Fitting a minibinder to a strand edge ringed with arginines

An exposed strand offers backbone hydrogen bonds to any partner that can line up beside it. When that strand also carries valines and a tryptophan, and lies among arginines and acidic residues, the partner must cover greasy side chains while finding suitable company for the charges. That was the problem posed by this site on a glycohydrolase toxin TNT-related protein from Buchananella hordeovulneris.

The target sequence, possibly a single domain of the protein: MEEVSVNWAPNRGLIPGTEQLFTRLADFTAAFGDIVDRVGHPGGRFFEVQVNGRPLTIGQRAIDPRRAVEPLYRYRIVDLPPGWAIRVGTIAPALGGRGGGTQIQILDQLGGAKTALALVDKGVLVSWPTSR

The starting minibinder, 80 residues long: QMPLTEEDPYELDRVEFELKKLAGQDASSPVEFEYEALYRSPDGSTKLFLATLTTADGKIYKFKIKITGNSAKITRLPNQ

The predicted pose of the binder on its target:
Amino acid sequence: MEEVSVNWAPNRGLIPGTEQLFTRLADFTAAFGDIVDRVGHPGGRFFEVQVNGRPLTIGQRAIDPRRAVEPLYRYRIVDLPPGWAIRVGTIAPALGGRGGGTQIQILDQLGGAKTALALVDKGVLVSWPTSR
Amino acid sequence: QMPLTEEDPYELDRVEFELKKLAGQDASSPVEFEYEALYRSPDGSTKLFLATLTTADGKIYKFKIKITGNSAKITRLPNQ
């Protein structure tokens, strides 16, 4: 059989009622800092906030533990264009992880979630070297 | 040509690791994904997507993704 199965938590993986929108970068940065990261390719649209300069564990991200082999990509948020927003939520327990991390998306003026690659190209994110 | 819902990008993001694996791509390889919604059941319980993965060197892989509830079954399609 050539089928592969994948599963995930409902509600985009977020604890209901924890979502907020930030339309000003300064307000977001005051609450969460300016460092976000992502396990996986820069074609993704979901990031997690680093706490005290440290990435979340796989369990705090509540993602498939097999993804621990994927590279971690780190970004600094340096701009939020007028009309854009950062959507924030608290990660629910899932896939054997306790959750509790902070997930974000960055949305353009039409509400469209942008990829890490698109955000770097736009100057919203600055990528960091992953290793040397 | 069905538009994607707010939930679709999250669910599709969760399958991308498996799509890369089925395409024989290393976890760090850059790829692009495109999705087309093919079907949604009347009660919303079943969704079907075509996914197109394009590698950095332009190679194309296609998949059928069937979503039921909060899980997906992925089938690689032959290129045509």

Every structure and outcome here was computed, with effects on binding inferred from models of the complex rather than measured.

At the start, the binder's fourth strand and the loop before it ran alongside the target, with N70, A72 and I74 making backbone hydrogen bonds to target W8, V6 and V4. The binder's first helix lay over the same side chains, while its E6, E7, D13 and E18 formed salt bridges with target R87, R12, R38 and R66. Each new design was made from the running best and compared with it.

The first design, R14Q/A72G, improved the modelled interface and became the running best. In the binder's helix, R14 had rested on target W8 with its positive charge close to target R67. The neutral Q14 instead made a hydrogen bond to target D64. On the strand, G72 gave up alanine's contact with W8 but kept the backbone bond to V6. Relief of charge repulsion is a plausible reason for the gain, though neither substitution was tested alone.

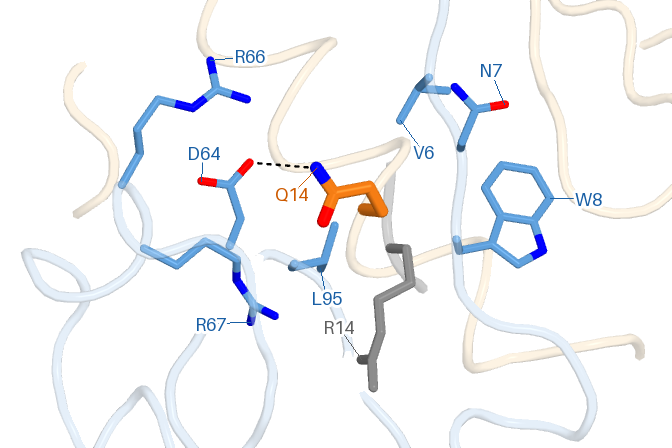
R14Q near target W8, D64 and R67, with the old side chain in gray, the new one in orange and target residues in blue. Throughout, dashed lines are the polar contacts of just the one model drawn; the discussion ignores those that don't recur across predictions.

Q14T/L22K was computed to be strongly unfavorable and was dropped. The binder could no longer be placed reliably, so there were no new contacts to read. Threonine is shorter than the glutamine that had reached target D64 and suits a helix less well, while lysine put a charge where leucine had covered target V4. Either could have been responsible.

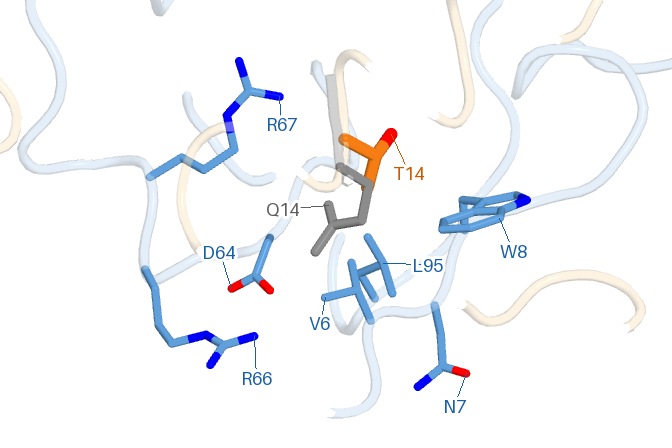
Q14T with target W8, D64, R66 and R67.

Y10V left the modelled interface about as good as before, and the running best stood. The binder's tyrosine had lain against target W8, R12 and F46, whereas valine found no consistent partner. The contacts do not explain why losing the ring cost so little.

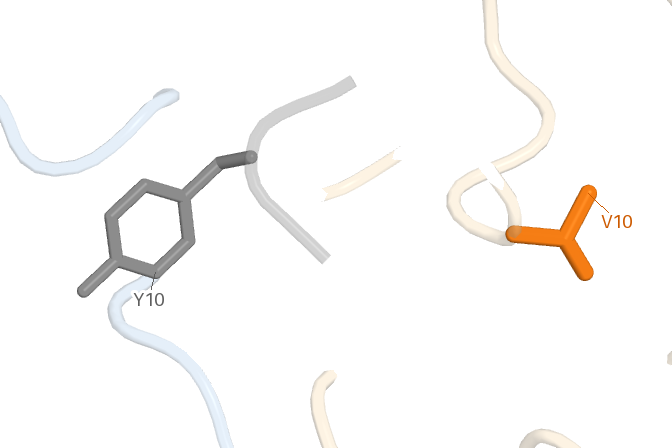
Y10V, with the old binder laid onto the new pose and no target residue close enough to be drawn.

L12Y was likewise computed to be neutral and was not kept. This helix position had only grazed target R45, and tyrosine made no lasting contact, so the larger side chain apparently had little to work with.

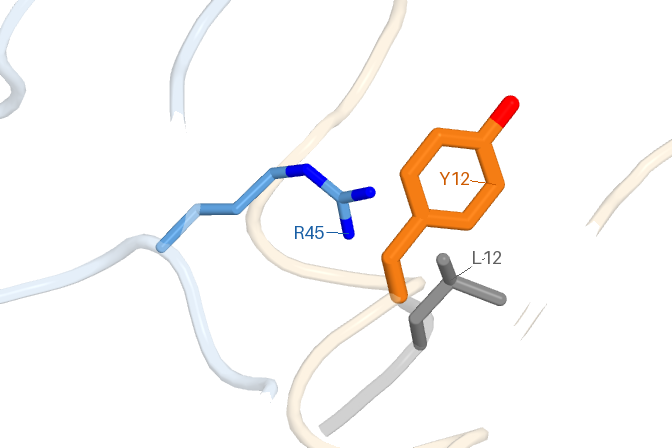
L12Y beside target R45.

With S71Y, predicted binding hardly changed, and serine stayed. The binder's strand traded a hydrogen bond to target N7 for a hydrogen bond and packing with target S5. Binder E6 and E7 gained salt bridges to target R87 and R12, while Q14 lost its bond to D64. The exchanges seem to have balanced out.

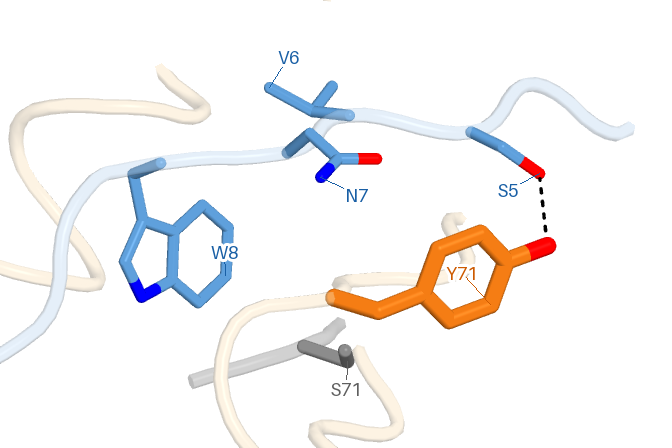
S71Y alongside target S5, V6, N7 and W8.

V15A/S71W was expected to be a weaker binder and was set aside. Binder V15 had pressed against target W8, but alanine only brushed V6. Tryptophan at binder position 71 leaned on target N7 in place of serine's hydrogen bond. Since tyrosine had been tolerated there, thinner hydrophobic cover at position 15 is the likelier cause, although the larger tryptophan may have contributed.

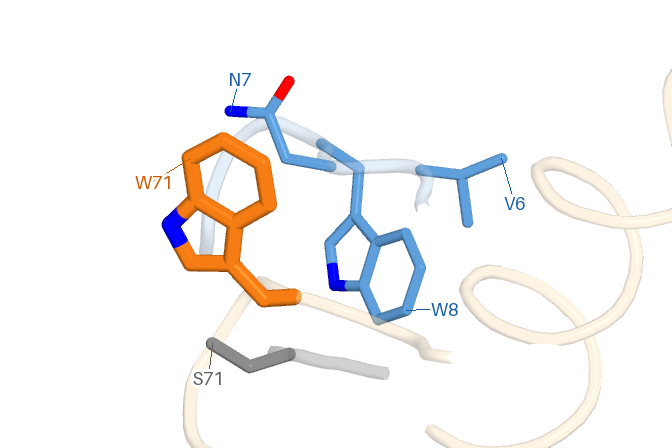
S71W alongside target V6, N7 and W8.

The modelled interface deteriorated with E6K/L22E, which was also discarded. Binder E6 had no stable partner in the running best, and lysine there touched target G111. Binder E22 still lay against target V4, but brought a carboxylate to a nonpolar surface. That mismatch may have hurt, as may the positive charge at a position that had paired with target R87 in other models.

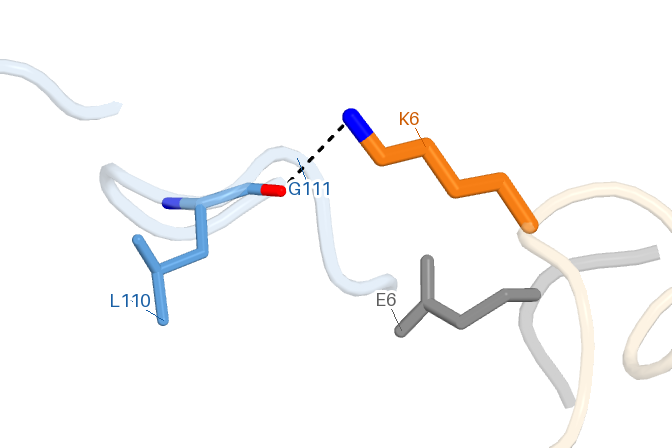
E6K near target L110 and G111, with the old binder laid onto the new pose.

D13V/N70I was computed to be highly unfavorable and went no further. No trustworthy arrangement of the complex emerged. Binder D13 had formed a salt bridge with target R38, which valine cannot do. Binder N70 had bonded to the backbone of target W8 and nestled against W8 and P10. Asparagine readily adopts loop conformations that are difficult for a branched residue like isoleucine, so both substitutions were plausible culprits.

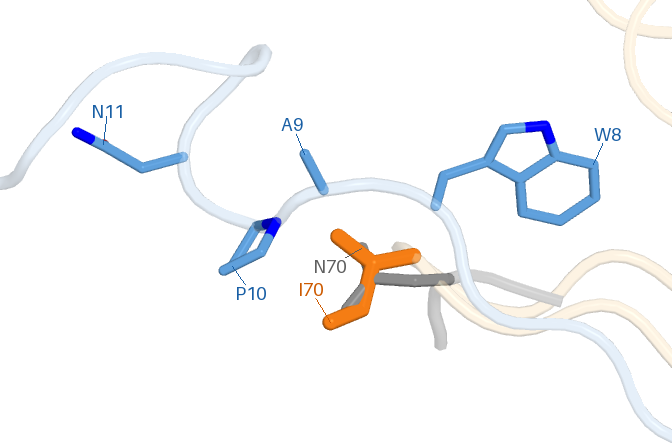
N70I beside target W8, A9, P10 and N11.

E11Q made no appreciable difference to predicted binding and was not adopted. Glutamine lay against target W8 just as the binder's glutamate had, suggesting that this contact depended more on the side chain's shape than on its charge.

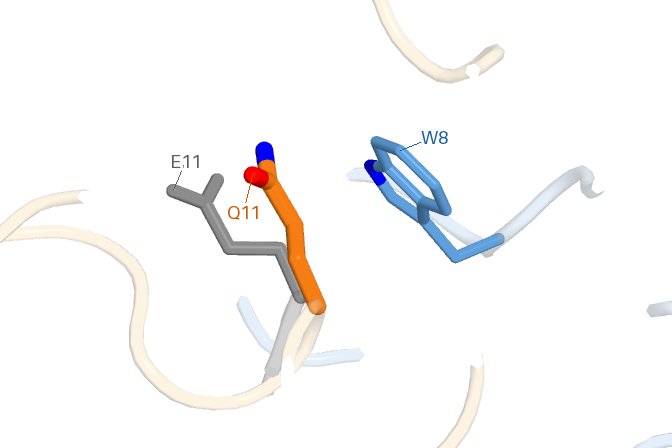
E11Q against target W8.

The modelled interface also held level with K66H, so the lysine remained. Neither residue at this position on the binder's third strand engaged the target consistently, and small contact gains elsewhere brought no overall benefit.

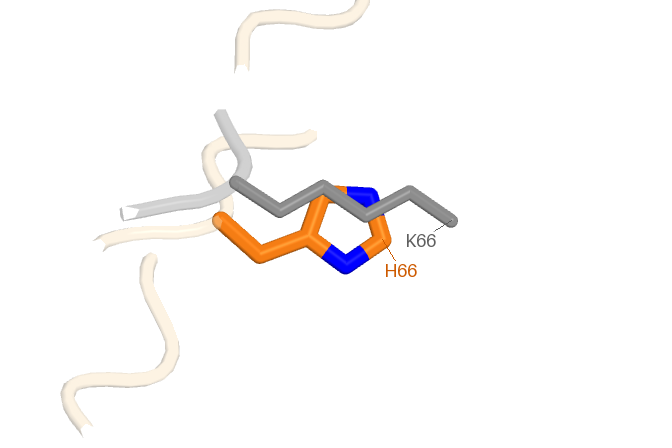
K66H, with no target residue close enough to be drawn.

P9E was expected to be a much stronger binder and became the running best. The binder's proline had rested on target R45 and F46, and glutamate formed a salt bridge with R45. Along the same helix, E6 paired with target R87, D13 settled against F46 and V15 reached V6. Binder Q14 lost its bond to D64, which was evidently dispensable. As a lone substitution, P9E earned the credit, probably by placing an acid near an arginine, by removing a proline that constrained the helix, or both.

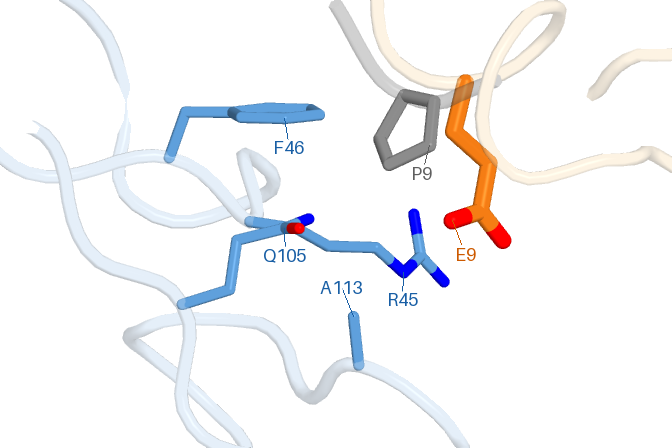
P9E with target R45, F46, Q105 and A113.

F17I/I74H was computed to be unfavorable and was not carried forward. Binder F17 had spread across target V6, D64, R66, R67 and E70, and the smaller isoleucine reached only R66, R67 and E70. On the strand, H74 touched target V4 but lacked the backbone hydrogen bond that I74 had made with it. The design thus lost both helix packing and strand pairing, and their shares of the cost could not be separated.

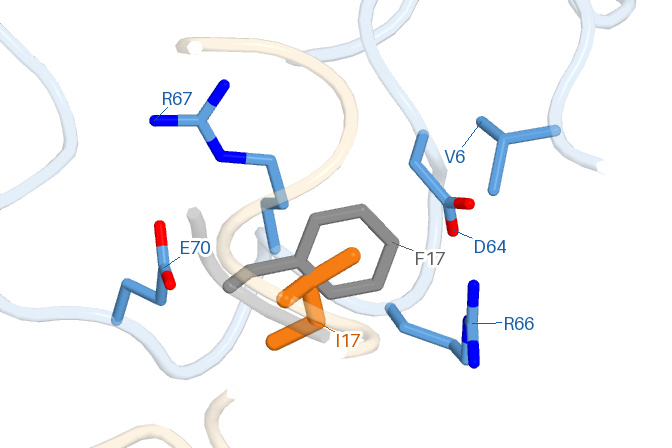
F17I among target V6, D64, R66, R67 and E70.

With V15L/N70R, the modelled interface deteriorated sharply, and the running best was retained. Binder L15 kept valine's contact with target W8 but not with V6. Binder R70 still touched W8 and P10 and made a hydrogen bond to the W8 backbone, though it no longer showed the backbone-to-backbone pairing of N70. Elsewhere, binder F17 slipped off target V6 and D64, and S71 lost its bond to N7. These shifts suggest a poorer fit, but seem modest for so large a decline.

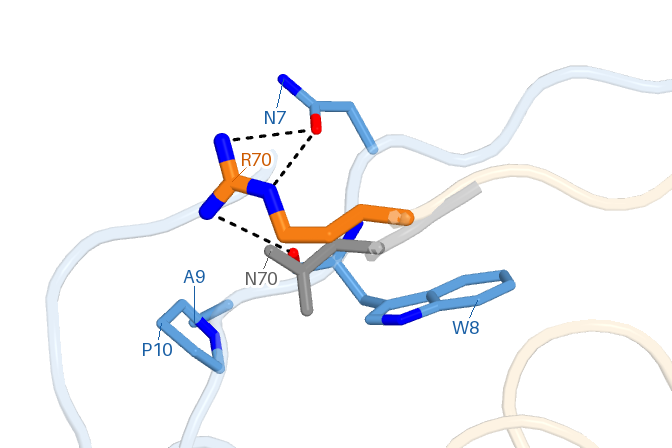
N70R beside target N7, W8, A9 and P10.

E18A/I74V improved the modelled interface and took over as the running best. Binder A18 kept a contact with target V4 while giving up glutamate's contact with V6 and its salt bridge to R66. Binder V74 preserved the backbone bond to V4. Nearby, binder L22 extended onto target E2 and E3, and V31 gained a backbone hydrogen bond to H41. Smaller side chains around V4 may have let the proteins settle together, and removing a charge from beside the target's valines may also have helped. The gain belongs to the pair.

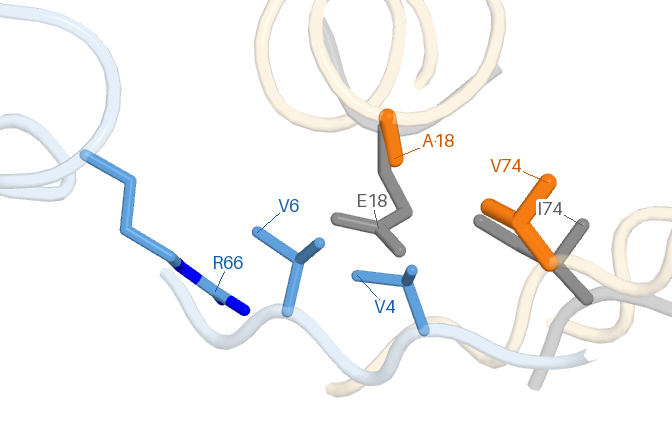
I74V and E18A around target V4, V6 and R66.

E9D/V15L was computed to be roughly neutral and was not kept. Binder D9 lay against target F46 without the salt bridge to R45, while L15 covered both V6 and W8 as valine had. Unless the substitutions offset each other, that particular bridge was not essential, and the earlier gain at position 9 may have owed more to general negative charge or to the removal of proline. Leucine's acceptability here also points toward N70R as the main trouble in V15L/N70R.

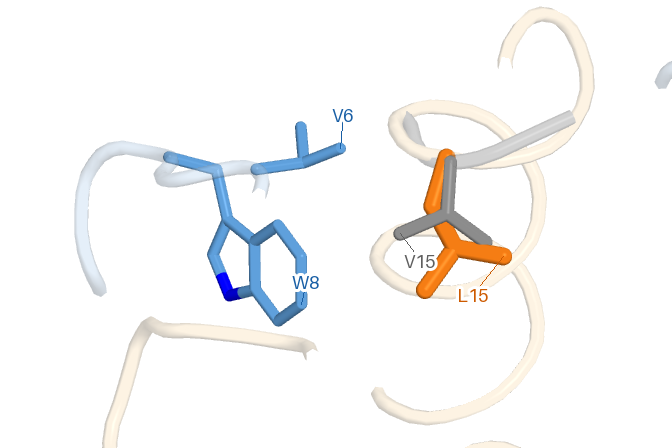
V15L against target V6 and W8.

Y10M/Q14L was expected to be a far weaker binder and was dropped. Binder Y10 had touched target W8, R12, G13 and F46, of which methionine kept only F46. Binder Q14, by now hydrogen bonded to target R67, gave way to a leucine that touched W8 but could not make that bond. Binder F17 also lost contact with target E70. Because Y10V had been tolerated, the loss of a polar group at position 14 is the stronger suspect, although that comparison came from an earlier running best.

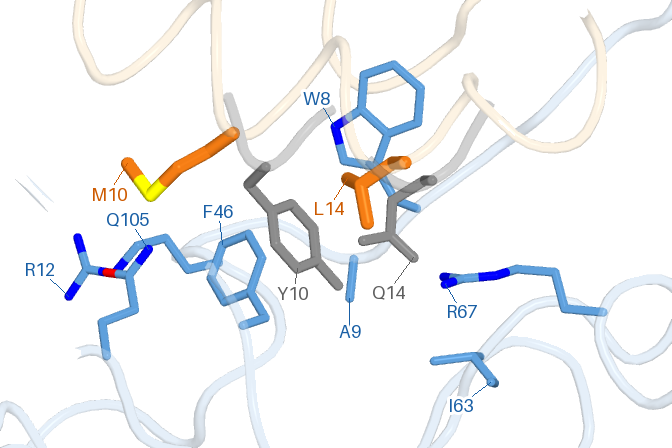
Y10M and Q14L near target W8, R12, F46 and R67.

K73R/R76K left predicted binding essentially unchanged and was not adopted. Binder position 73 still rested on target E3, and position 76 kept its backbone hydrogen bond to target E2. Swapping these long, basic side chains apparently left the strand pairing undisturbed.

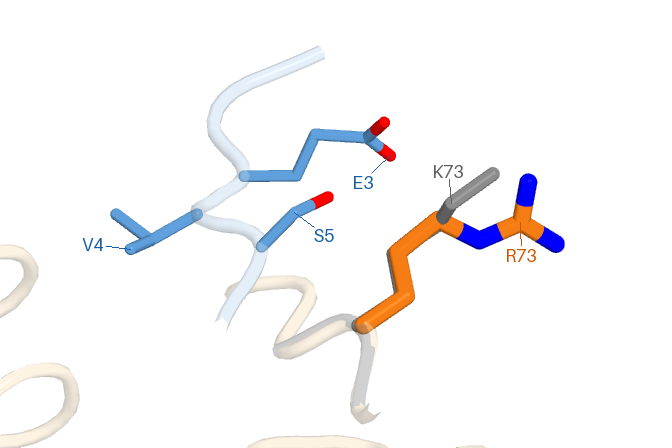
K73R alongside target E3, V4 and S5.

The best design overall therefore carried P9E/R14Q/E18A/A72G/I74V. Its interface was predicted with confidence, and it was expected to be a much stronger binder than the starting design.

Its sequence: QMPLTEEDEYELDQVEFALKKLAGQDASSPVEFEYEALYRSPDGSTKLFLATLTTADGKIYKFKIKITGNSGKVTRLPNQ

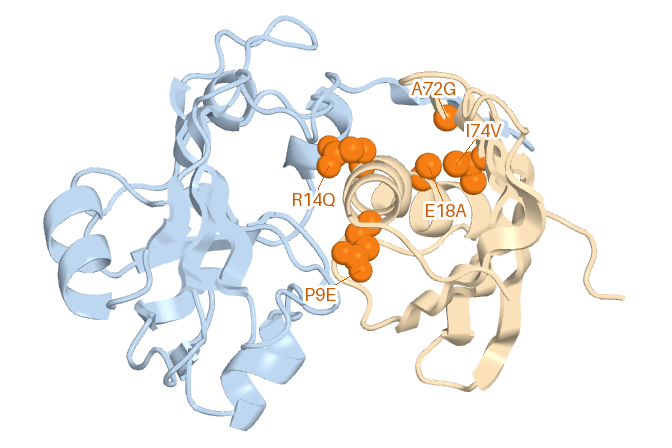
The final complex, with the target in pale blue, the binder in pale orange and side chains that differ from the start as orange spheres.

For this target, the predictions favor a binder that pairs backbone to backbone with target W8, V6, V4 and E2, here through binder N70, G72, V74 and R76. They favor keeping asparagine at 70, since both designs that replaced it fared much worse, and compact residues at 72 and 74. Over that strand, they favor a helix with valine or leucine at 15, alanine at 18 and leucine at 22, along with phenylalanine at 17 to span target V6 and the R66 and R67 region.

Toward the target's arginines, the predictions favor acids at binder positions 6, 9 and 13, facing R87, R45 and R38, and a neutral, polar glutamine at 14 near R67. The clearest single gain came from replacing the proline at 9, while positions 10, 11, 12, 66, 71, 73 and 76 each tolerated at least one alternative. The features to avoid, all inferred from paired substitutions, are a positive charge at 6 or 14, any charge at 22, loss of the acid at 13, threonine or leucine at 14, smaller side chains at 15 or 17, and residues at 70 or 74 that disturb the backbone pairing.